Side-chain edits at a nanobody interface with CorA

The target was the magnesium and cobalt transport protein CorA from Chitinophagaceae, possibly a single domain of it.

Target sequence: MFEKNDKRRLYWLIDQYFSKQINGWTFCNEYYYSYSLEIKSDDLTDIEQSAFSELDKISSRYTDVEEDLIKYPGTYYNEEQLKQKILETKEKLQEQRRV

Starting nanobody, numbered sequentially along the chain: DVQLVESGGGLVQPGGSLRLSCAASESILSFRANAWYRQGPGEQRELVAVIFKDGDTAYADSVKGRFTISRDNAKNMVYLLMSNLRPEDTAVYYCNRNYRGPWGQGTQVTVSS

Co-folded model of the target and the binder:
Amino acid sequence: MFEKNDKRRLYWLIDQYFSKQINGWTFCNEYYYSYSLEIKSDDLTDIEQSAFSELDKISSRYTDVEEDLIKYPGTYYNEEQLKQKILETKEKLQEQRRV
Amino acid sequence: DVQLVESGGGLVQPGGSLRLSCAASESILSFRANAWYRQGPGEQRELVAVIFKDGDTAYADSVKGRFTISRDNAKNMVYLLMSNLRPEDTAVYYCNRNYRGPWGQGTQVTVSS
């Protein structure tokens, strides 16, 4: 739908995640392709940059491999941590749009 | 599909060193992380080292202080420098983009006197 360099893709990925159209693994990879590789920071508002950079800290370290979560404590984030951060991101961006 | 090709394995005495190389068919920055795995005889494949997009690293307890993962973005290479090798490090070593296949053929490391 959106090109990888279009910031609207980040919003669309969040919606796809909560509508269960994509899983956490797919979300984190597709988020990386846009946020980290294609989208220019100049295209983001200060609030978007803050919210998306905080999400990136979690999504870049996400794994669904239980063995790695156990054997590498403090290295990865699990699905619950990812979901919570995505929710916080969505809420922060919605508060911006109300203003 | 990304192709990952491992090299640099060999036979080495205990206490020795080797550097493994992983060549990627496209930019290594296309991945959130790059990793080395190993599979010993009769064992399941295990993660031994990972390097993340920000350059931060993590290691299995069994290799901490002896192994170093690094990357060279210009050459599209990921490396594993192995020092003070032990017989229990004997395995086929694979590079991957942090847990999901496809897997290459790997490179054999054998530590024996």

All structures were computer models, and all effects on binding were predicted from them rather than measured.

(1) After the edit of tyrosine 99 to arginine in CDR3, the binder was predicted to bind tighter. Tyrosine had rested against target Trp25 and Val65 and hydrogen-bonded to Asp64. Arginine kept only the Val65 contact but formed a salt bridge with target Asp68, suggesting that positive charge suited this acidic patch. This design became the parent sequence.

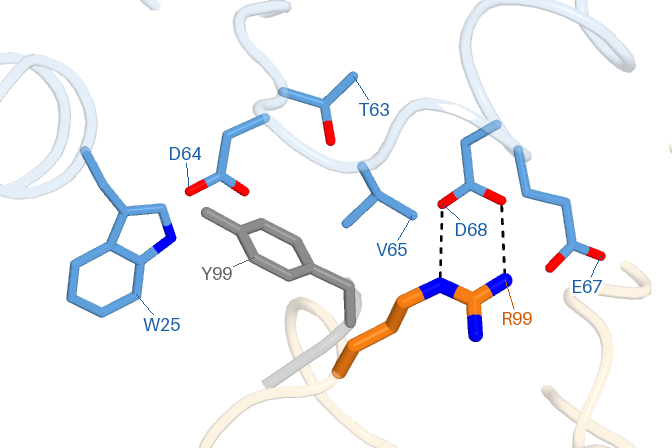
Tyrosine 99 to arginine, with the old side chain gray, the new one orange, and target residues including Trp25, Asp64, Val65 and Asp68 blue. Here and below, any dashes link polar atoms that lie close in one sampled model; a bond that most other predictions lack is treated as absent in the text.

(2) Against the parent sequence, valine 50 to leucine with phenylalanine 52 to leucine, both in CDR2, lost heavily on predicted binding. Leu50 reached target Tyr76, but Leu52 touched only Arg61, where phenylalanine had also covered Thr75 and Tyr76. Loss of the broad ring was a plausible cause, although the edits were not separated.

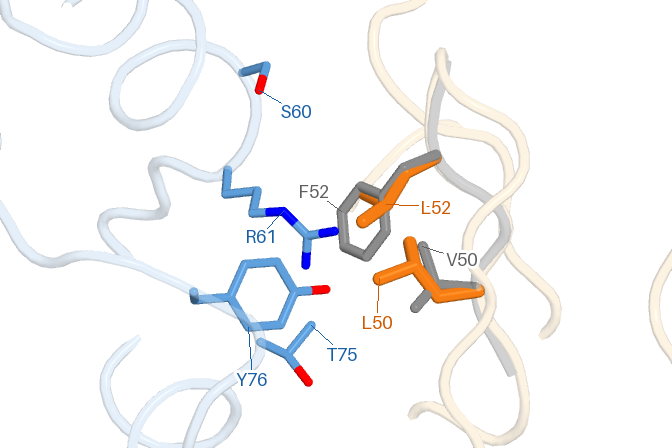
Valine 50 to leucine and phenylalanine 52 to leucine, with target Arg61, Thr75 and Tyr76.

(3) The edit of phenylalanine 52 to tyrosine seemed to hurt modelled binding severely. The nanobody adopted a different pose, with the ring against target Asn29 and Tyr33. The original site may have been unable to accommodate the added hydroxyl.

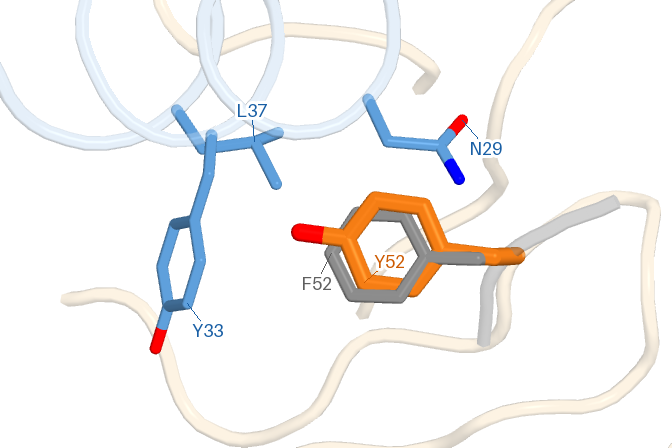
Phenylalanine 52 to tyrosine, with the old binder laid onto the new pose beside target Asn29, Tyr33 and Leu37.

(4) Predicted binding after arginine 32 to leucine in CDR1 and lysine 53 to arginine in CDR2 deteriorated sharply. Leu32 stayed against target Tyr32 and Ser60 but lacked arginine's hydrogen bonds. Arg53 still touched target Tyr32 but lost lysine's hydrogen bond to Ser36 and salt bridge to target Asp56. Neither edit could be blamed alone.

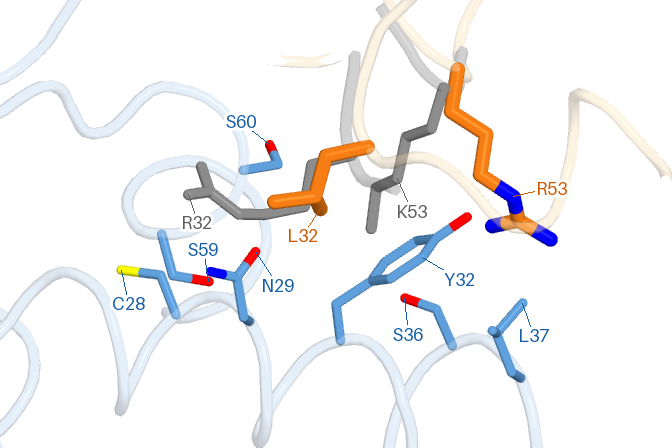
Arginine 32 to leucine and lysine 53 to arginine, with target Asn29, Tyr32, Ser36 and Ser60.

(5) Upon editing leucine 29 to isoleucine in CDR1 and phenylalanine 52 to isoleucine, the complex was expected to form far less readily. Leu29 had made a backbone hydrogen bond to target Tyr32, and Phe52 had covered target Arg61, Thr75 and Tyr76. The edited binder could not be placed reliably, so its contacts were unknown.

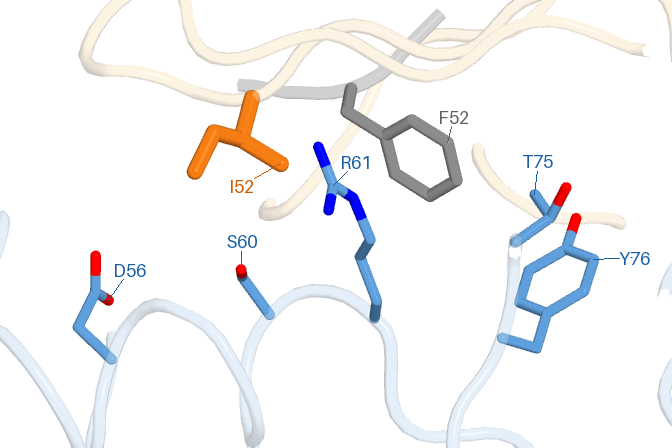
Phenylalanine 52 to isoleucine, with target Arg61, Thr75 and Tyr76.

(6) The binder with alanine 58 to phenylalanine in CDR2 was predicted to underperform the parent sequence by a wide margin. Alanine had lain against target Tyr72, whereas the ring met Thr75, and binder Ala60 lost its backbone hydrogen bond to Tyr72. The added bulk probably disturbed a close fit.

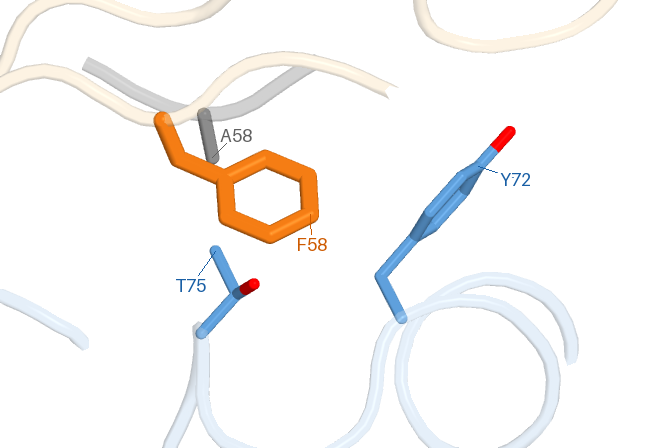
Alanine 58 to phenylalanine, with target Tyr72 and Thr75.

(7) After phenylalanine 31 to asparagine in CDR1 and phenylalanine 52 to leucine, the binder was predicted to bind more loosely. The pose shifted, and Asn31 settled against target Tyr32 and Leu37, where phenylalanine had only grazed the surface. Leu52 lacked the contact with target Tyr76, and the backbone hydrogen bond to target Tyr32 passed from binder Leu29 to Ile28. Either edit could have contributed.

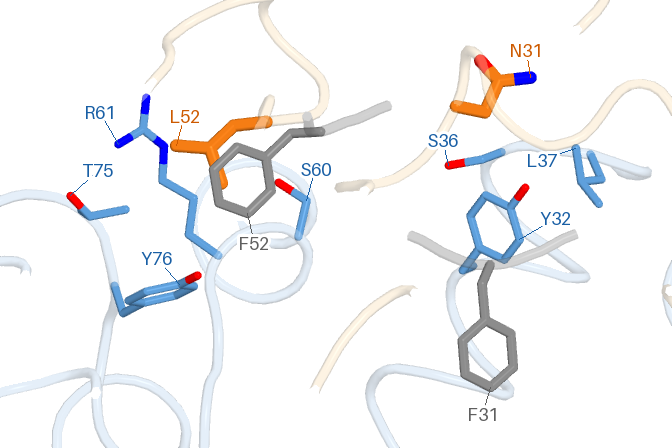
Phenylalanine 31 to asparagine and phenylalanine 52 to leucine, with target Tyr32, Leu37, Arg61, Thr75 and Tyr76.

(8) Against the parent sequence, aspartate 56 to glutamate in CDR2 roughly tied on predicted binding and was not kept. The longer side chain lost the salt bridge to target Arg61, while binder Phe31 and Ala58 gained packing. The bridge was perhaps dispensable, or its loss was offset.

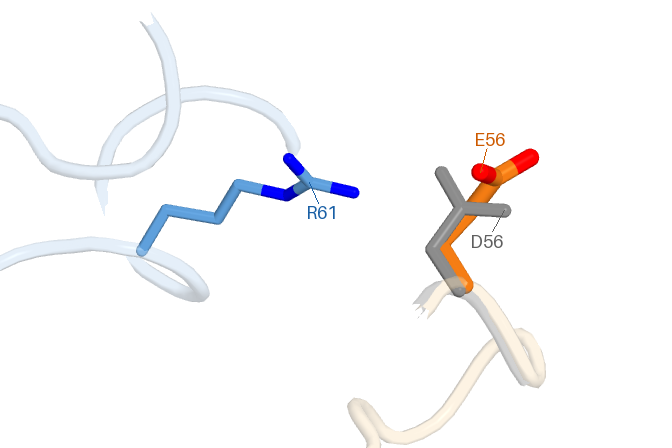
Binder aspartate 56 to glutamate, with target Arg61.

(9) The edit of serine 30 to isoleucine in CDR1 seemed to do little to computed binding and was set aside. Both side chains merely brushed the target around Tyr32 and Tyr33, so the added hydrophobic surface probably found little to cover.

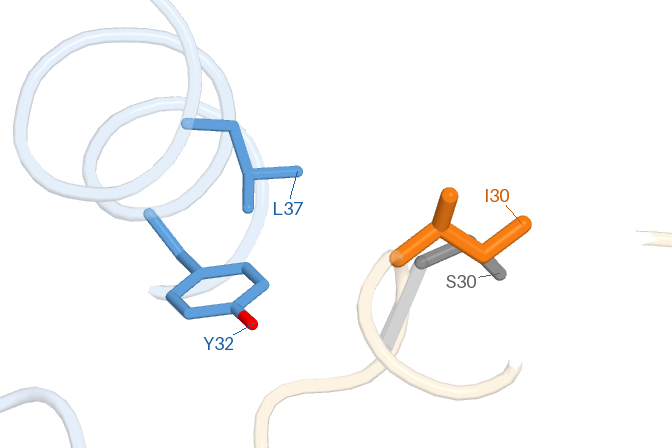
Serine 30 to isoleucine, with target Tyr32 and Leu37.

(10) Modelled binding after aspartate 54 to arginine in CDR2 and arginine 99 to tryptophan deteriorated greatly. The charge reversal moved the salt bridge of position 54 from target Arg61 to target Asp56. Trp99 touched target Val65 and Asp68 but replaced the salt bridge with a hydrogen bond. Either of the original charge pairs may have mattered.

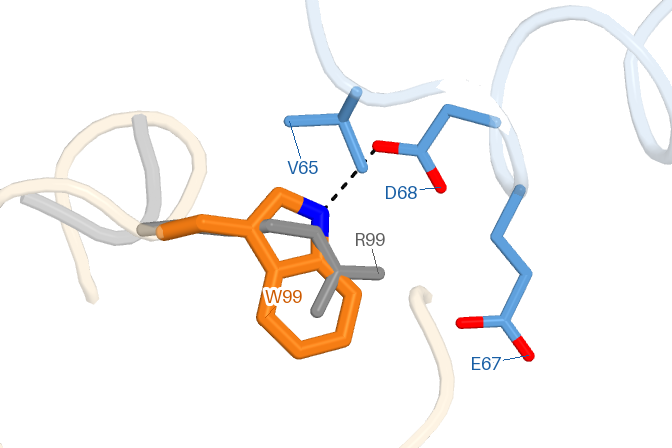
Arginine 99 to tryptophan, with target Val65, Glu67 and Asp68.

(11) Upon editing arginine 32 to proline, the complex was predicted to form more readily. Proline stayed against target Tyr32 and Ser60 while giving up hydrogen bonds to Asn29 and the backbone of Ser59 and Tyr62. The contacts did not readily explain the gain, though proline may have stiffened CDR1 in a suitable shape. This design became the parent sequence.

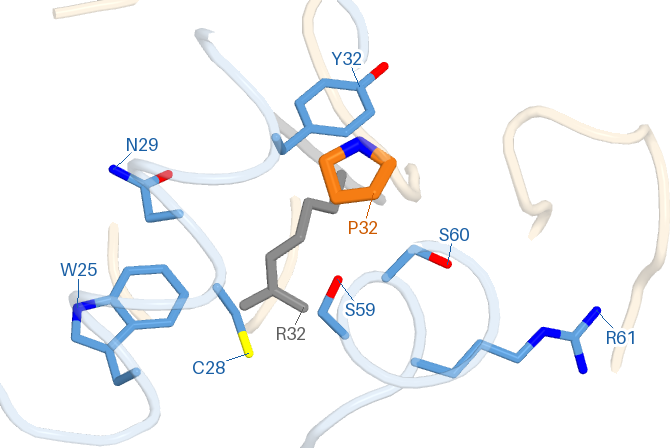
Arginine 32 to proline, with target Asn29, Tyr32, Ser59 and Ser60.

(12) The binder with lysine 53 to histidine approximately matched the parent sequence in predicted binding and did not replace it. Histidine remained against target Tyr32, lost the bond to Ser36, and exchanged the salt bridge to target Asp56 for a hydrogen bond. A polar link apparently sufficed.

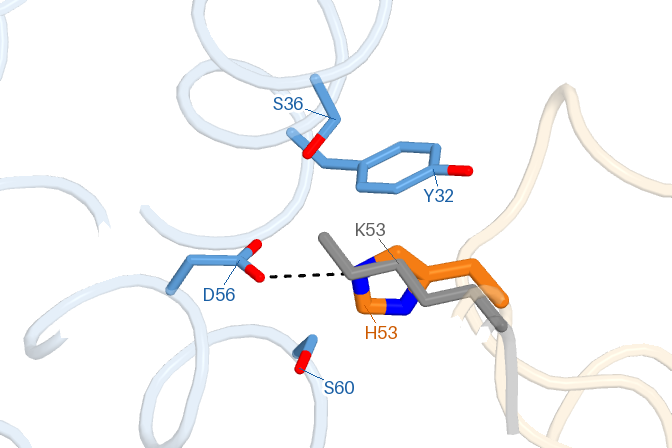
Lysine 53 to histidine, with target Tyr32, Ser36 and Asp56.

(13) After phenylalanine 52 to isoleucine alone, the binder was expected to bind far more loosely. Isoleucine retained target Arg61 but reached neither Thr75 nor Tyr76. This isolated edit suggested that a branched aliphatic group could not stand in for the flat ring.

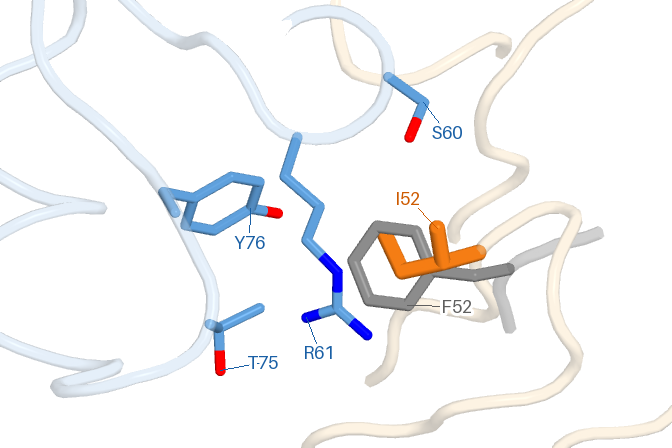
Phenylalanine 52 to isoleucine, with target Ser60, Arg61, Thr75 and Tyr76.

(14) Against the parent sequence, leucine 29 to histidine with arginine 100 to tryptophan in CDR3 lost badly on computed binding. Position 29 no longer made its backbone hydrogen bond to target Tyr32. Trp100 stayed against target Trp25 but could not keep the salt bridge to Asp64. The share of each edit was unresolved.

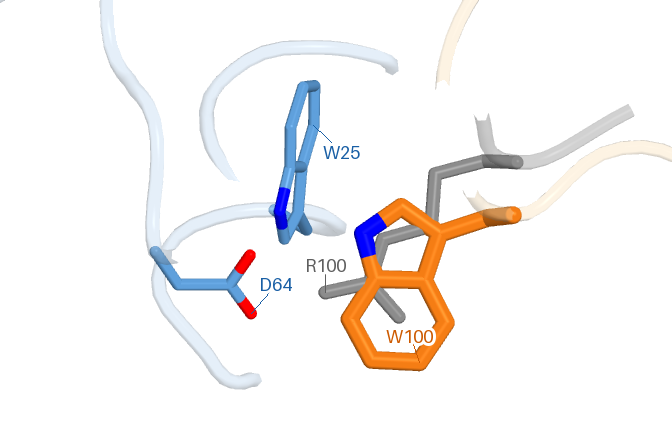
Arginine 100 to tryptophan, with target Trp25 and Asp64.

(15) Alanine 33 to serine in CDR1, together with lysine 53 to histidine, seemed to help predicted binding. His53 again hydrogen-bonded to target Asp56, and binder Ala58 gained contact with target Thr75. Since histidine alone had tied, Ser33 appeared to contribute, by itself or in combination. Neither residue at position 33 touched the target steadily, so the mechanism was unclear. Both edits entered the parent sequence.

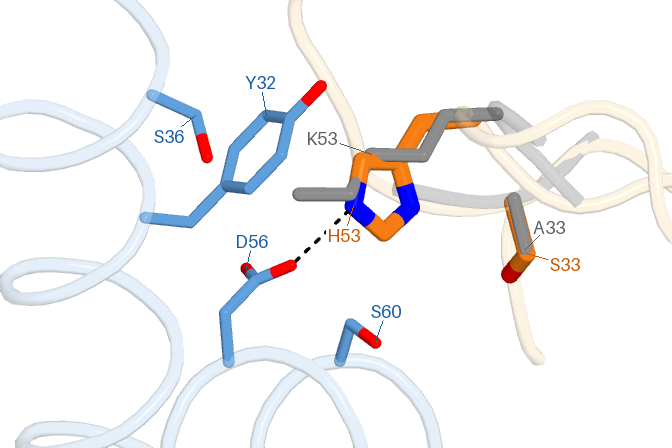
Alanine 33 to serine and lysine 53 to histidine, with target Tyr32, Ser36 and Asp56.

(16) Predicted binding after serine 30 to aspartate and alanine 58 to methionine deteriorated. Position 30 remained peripheral, and methionine kept alanine's contacts with target Tyr72 and Thr75. However, binder Ala60 lost its backbone hydrogen bond to Tyr72, as in design 6. This again suggested crowding, although an effect of Asp30 could not be excluded.

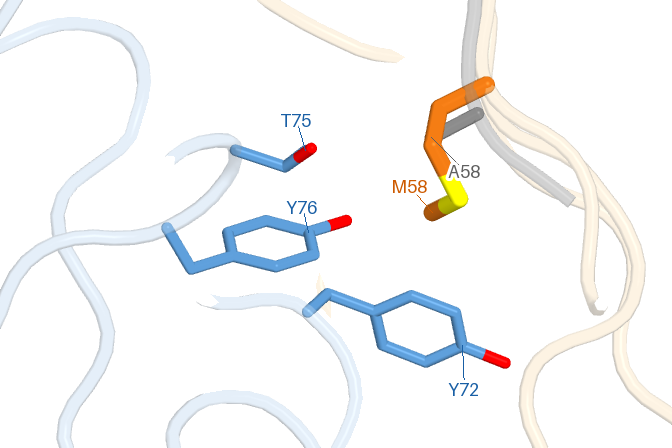
Alanine 58 to methionine, with target Tyr72, Thr75 and Tyr76.

(17) Upon editing arginine 99 to histidine, the modelled complex formed less readily. The shorter, mostly neutral histidine kept target Val65 but lost the salt bridge to Asp68, and binder Asn98 lost its hydrogen bond to the backbone of target Tyr62. This supported a preference for a long, positive side chain.

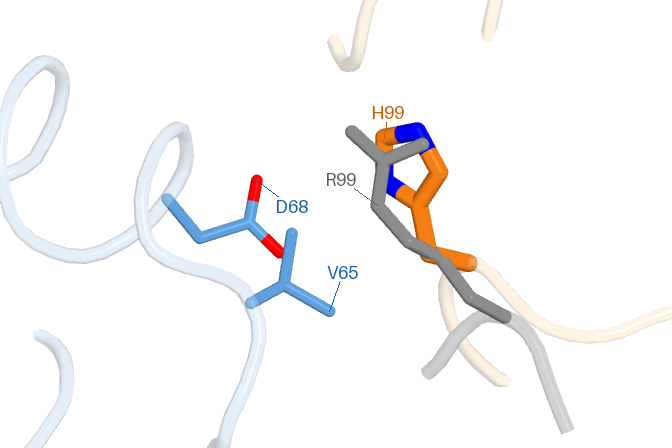
Arginine 99 to histidine, with target Val65 and Asp68.

(18) The binder with tyrosine 59 to threonine in CDR2 and arginine 100 to asparagine was predicted to roughly match the parent sequence and was not kept. Position 59 only grazed target Tyr72 before and after. Asn100 largely withdrew from target Trp25, while binder Val48 gained a backbone hydrogen bond to Tyr72, possibly in compensation.

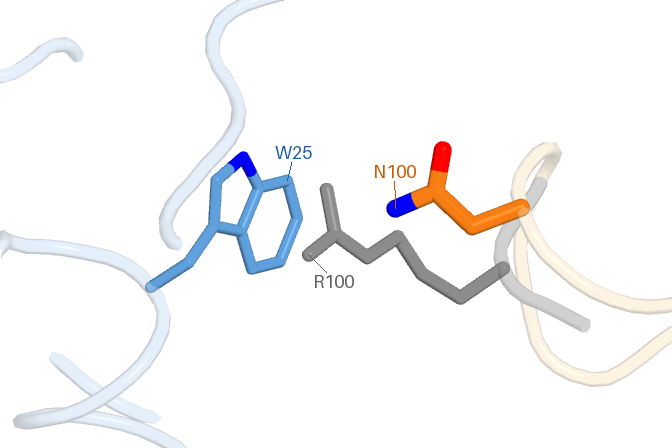
Arginine 100 to asparagine, with target Trp25.

Design 15 was the best overall, carrying Pro32, Ser33, His53 and Arg99. Its interface was modelled with confidence, and its predicted binding was far better than that of the starting nanobody.

Final sequence: DVQLVESGGGLVQPGGSLRLSCAASESILSFPSNAWYRQGPGEQRELVAVIFHDGDTAYADSVKGRFTISRDNAKNMVYLLMSNLRPEDTAVYYCNRNRRGPWGQGTQVTVSS

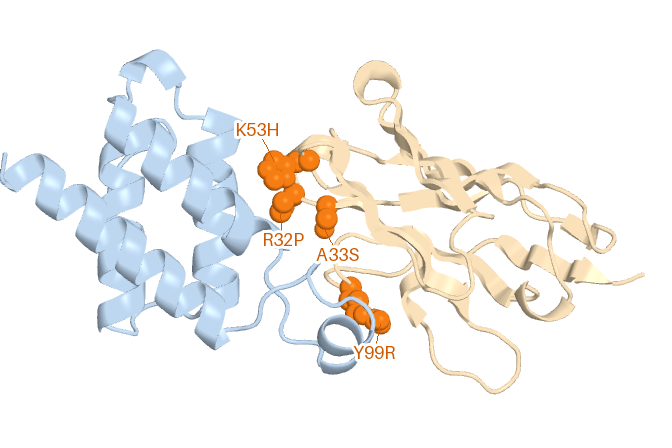
The final complex, with the target pale blue, the binder pale orange, and side chains that differ from the start as orange spheres.

The predictions most clearly favored phenylalanine at binder position 52, spanning target Arg61, Thr75 and Tyr76, and arginine at 99, paired with target Asp68. They also favored proline at 32 against target Tyr32 and Ser60, a small residue at 58 beside target Tyr72, and lysine or histidine at 53 reaching target Asp56, with histidine best accompanied by serine at 33. The best design retained binder Asp54 and Asp56 around target Arg61, along with backbone hydrogen bonds from Leu29 to target Tyr32 and from framework Leu47 and Ala60 to target Tyr72. Binder positions 30, 56, 59 and 100 tolerated some substitution. The predictions argued against aliphatic residues or tyrosine at 52, bulk at 58, and removal of the positive charge at 99.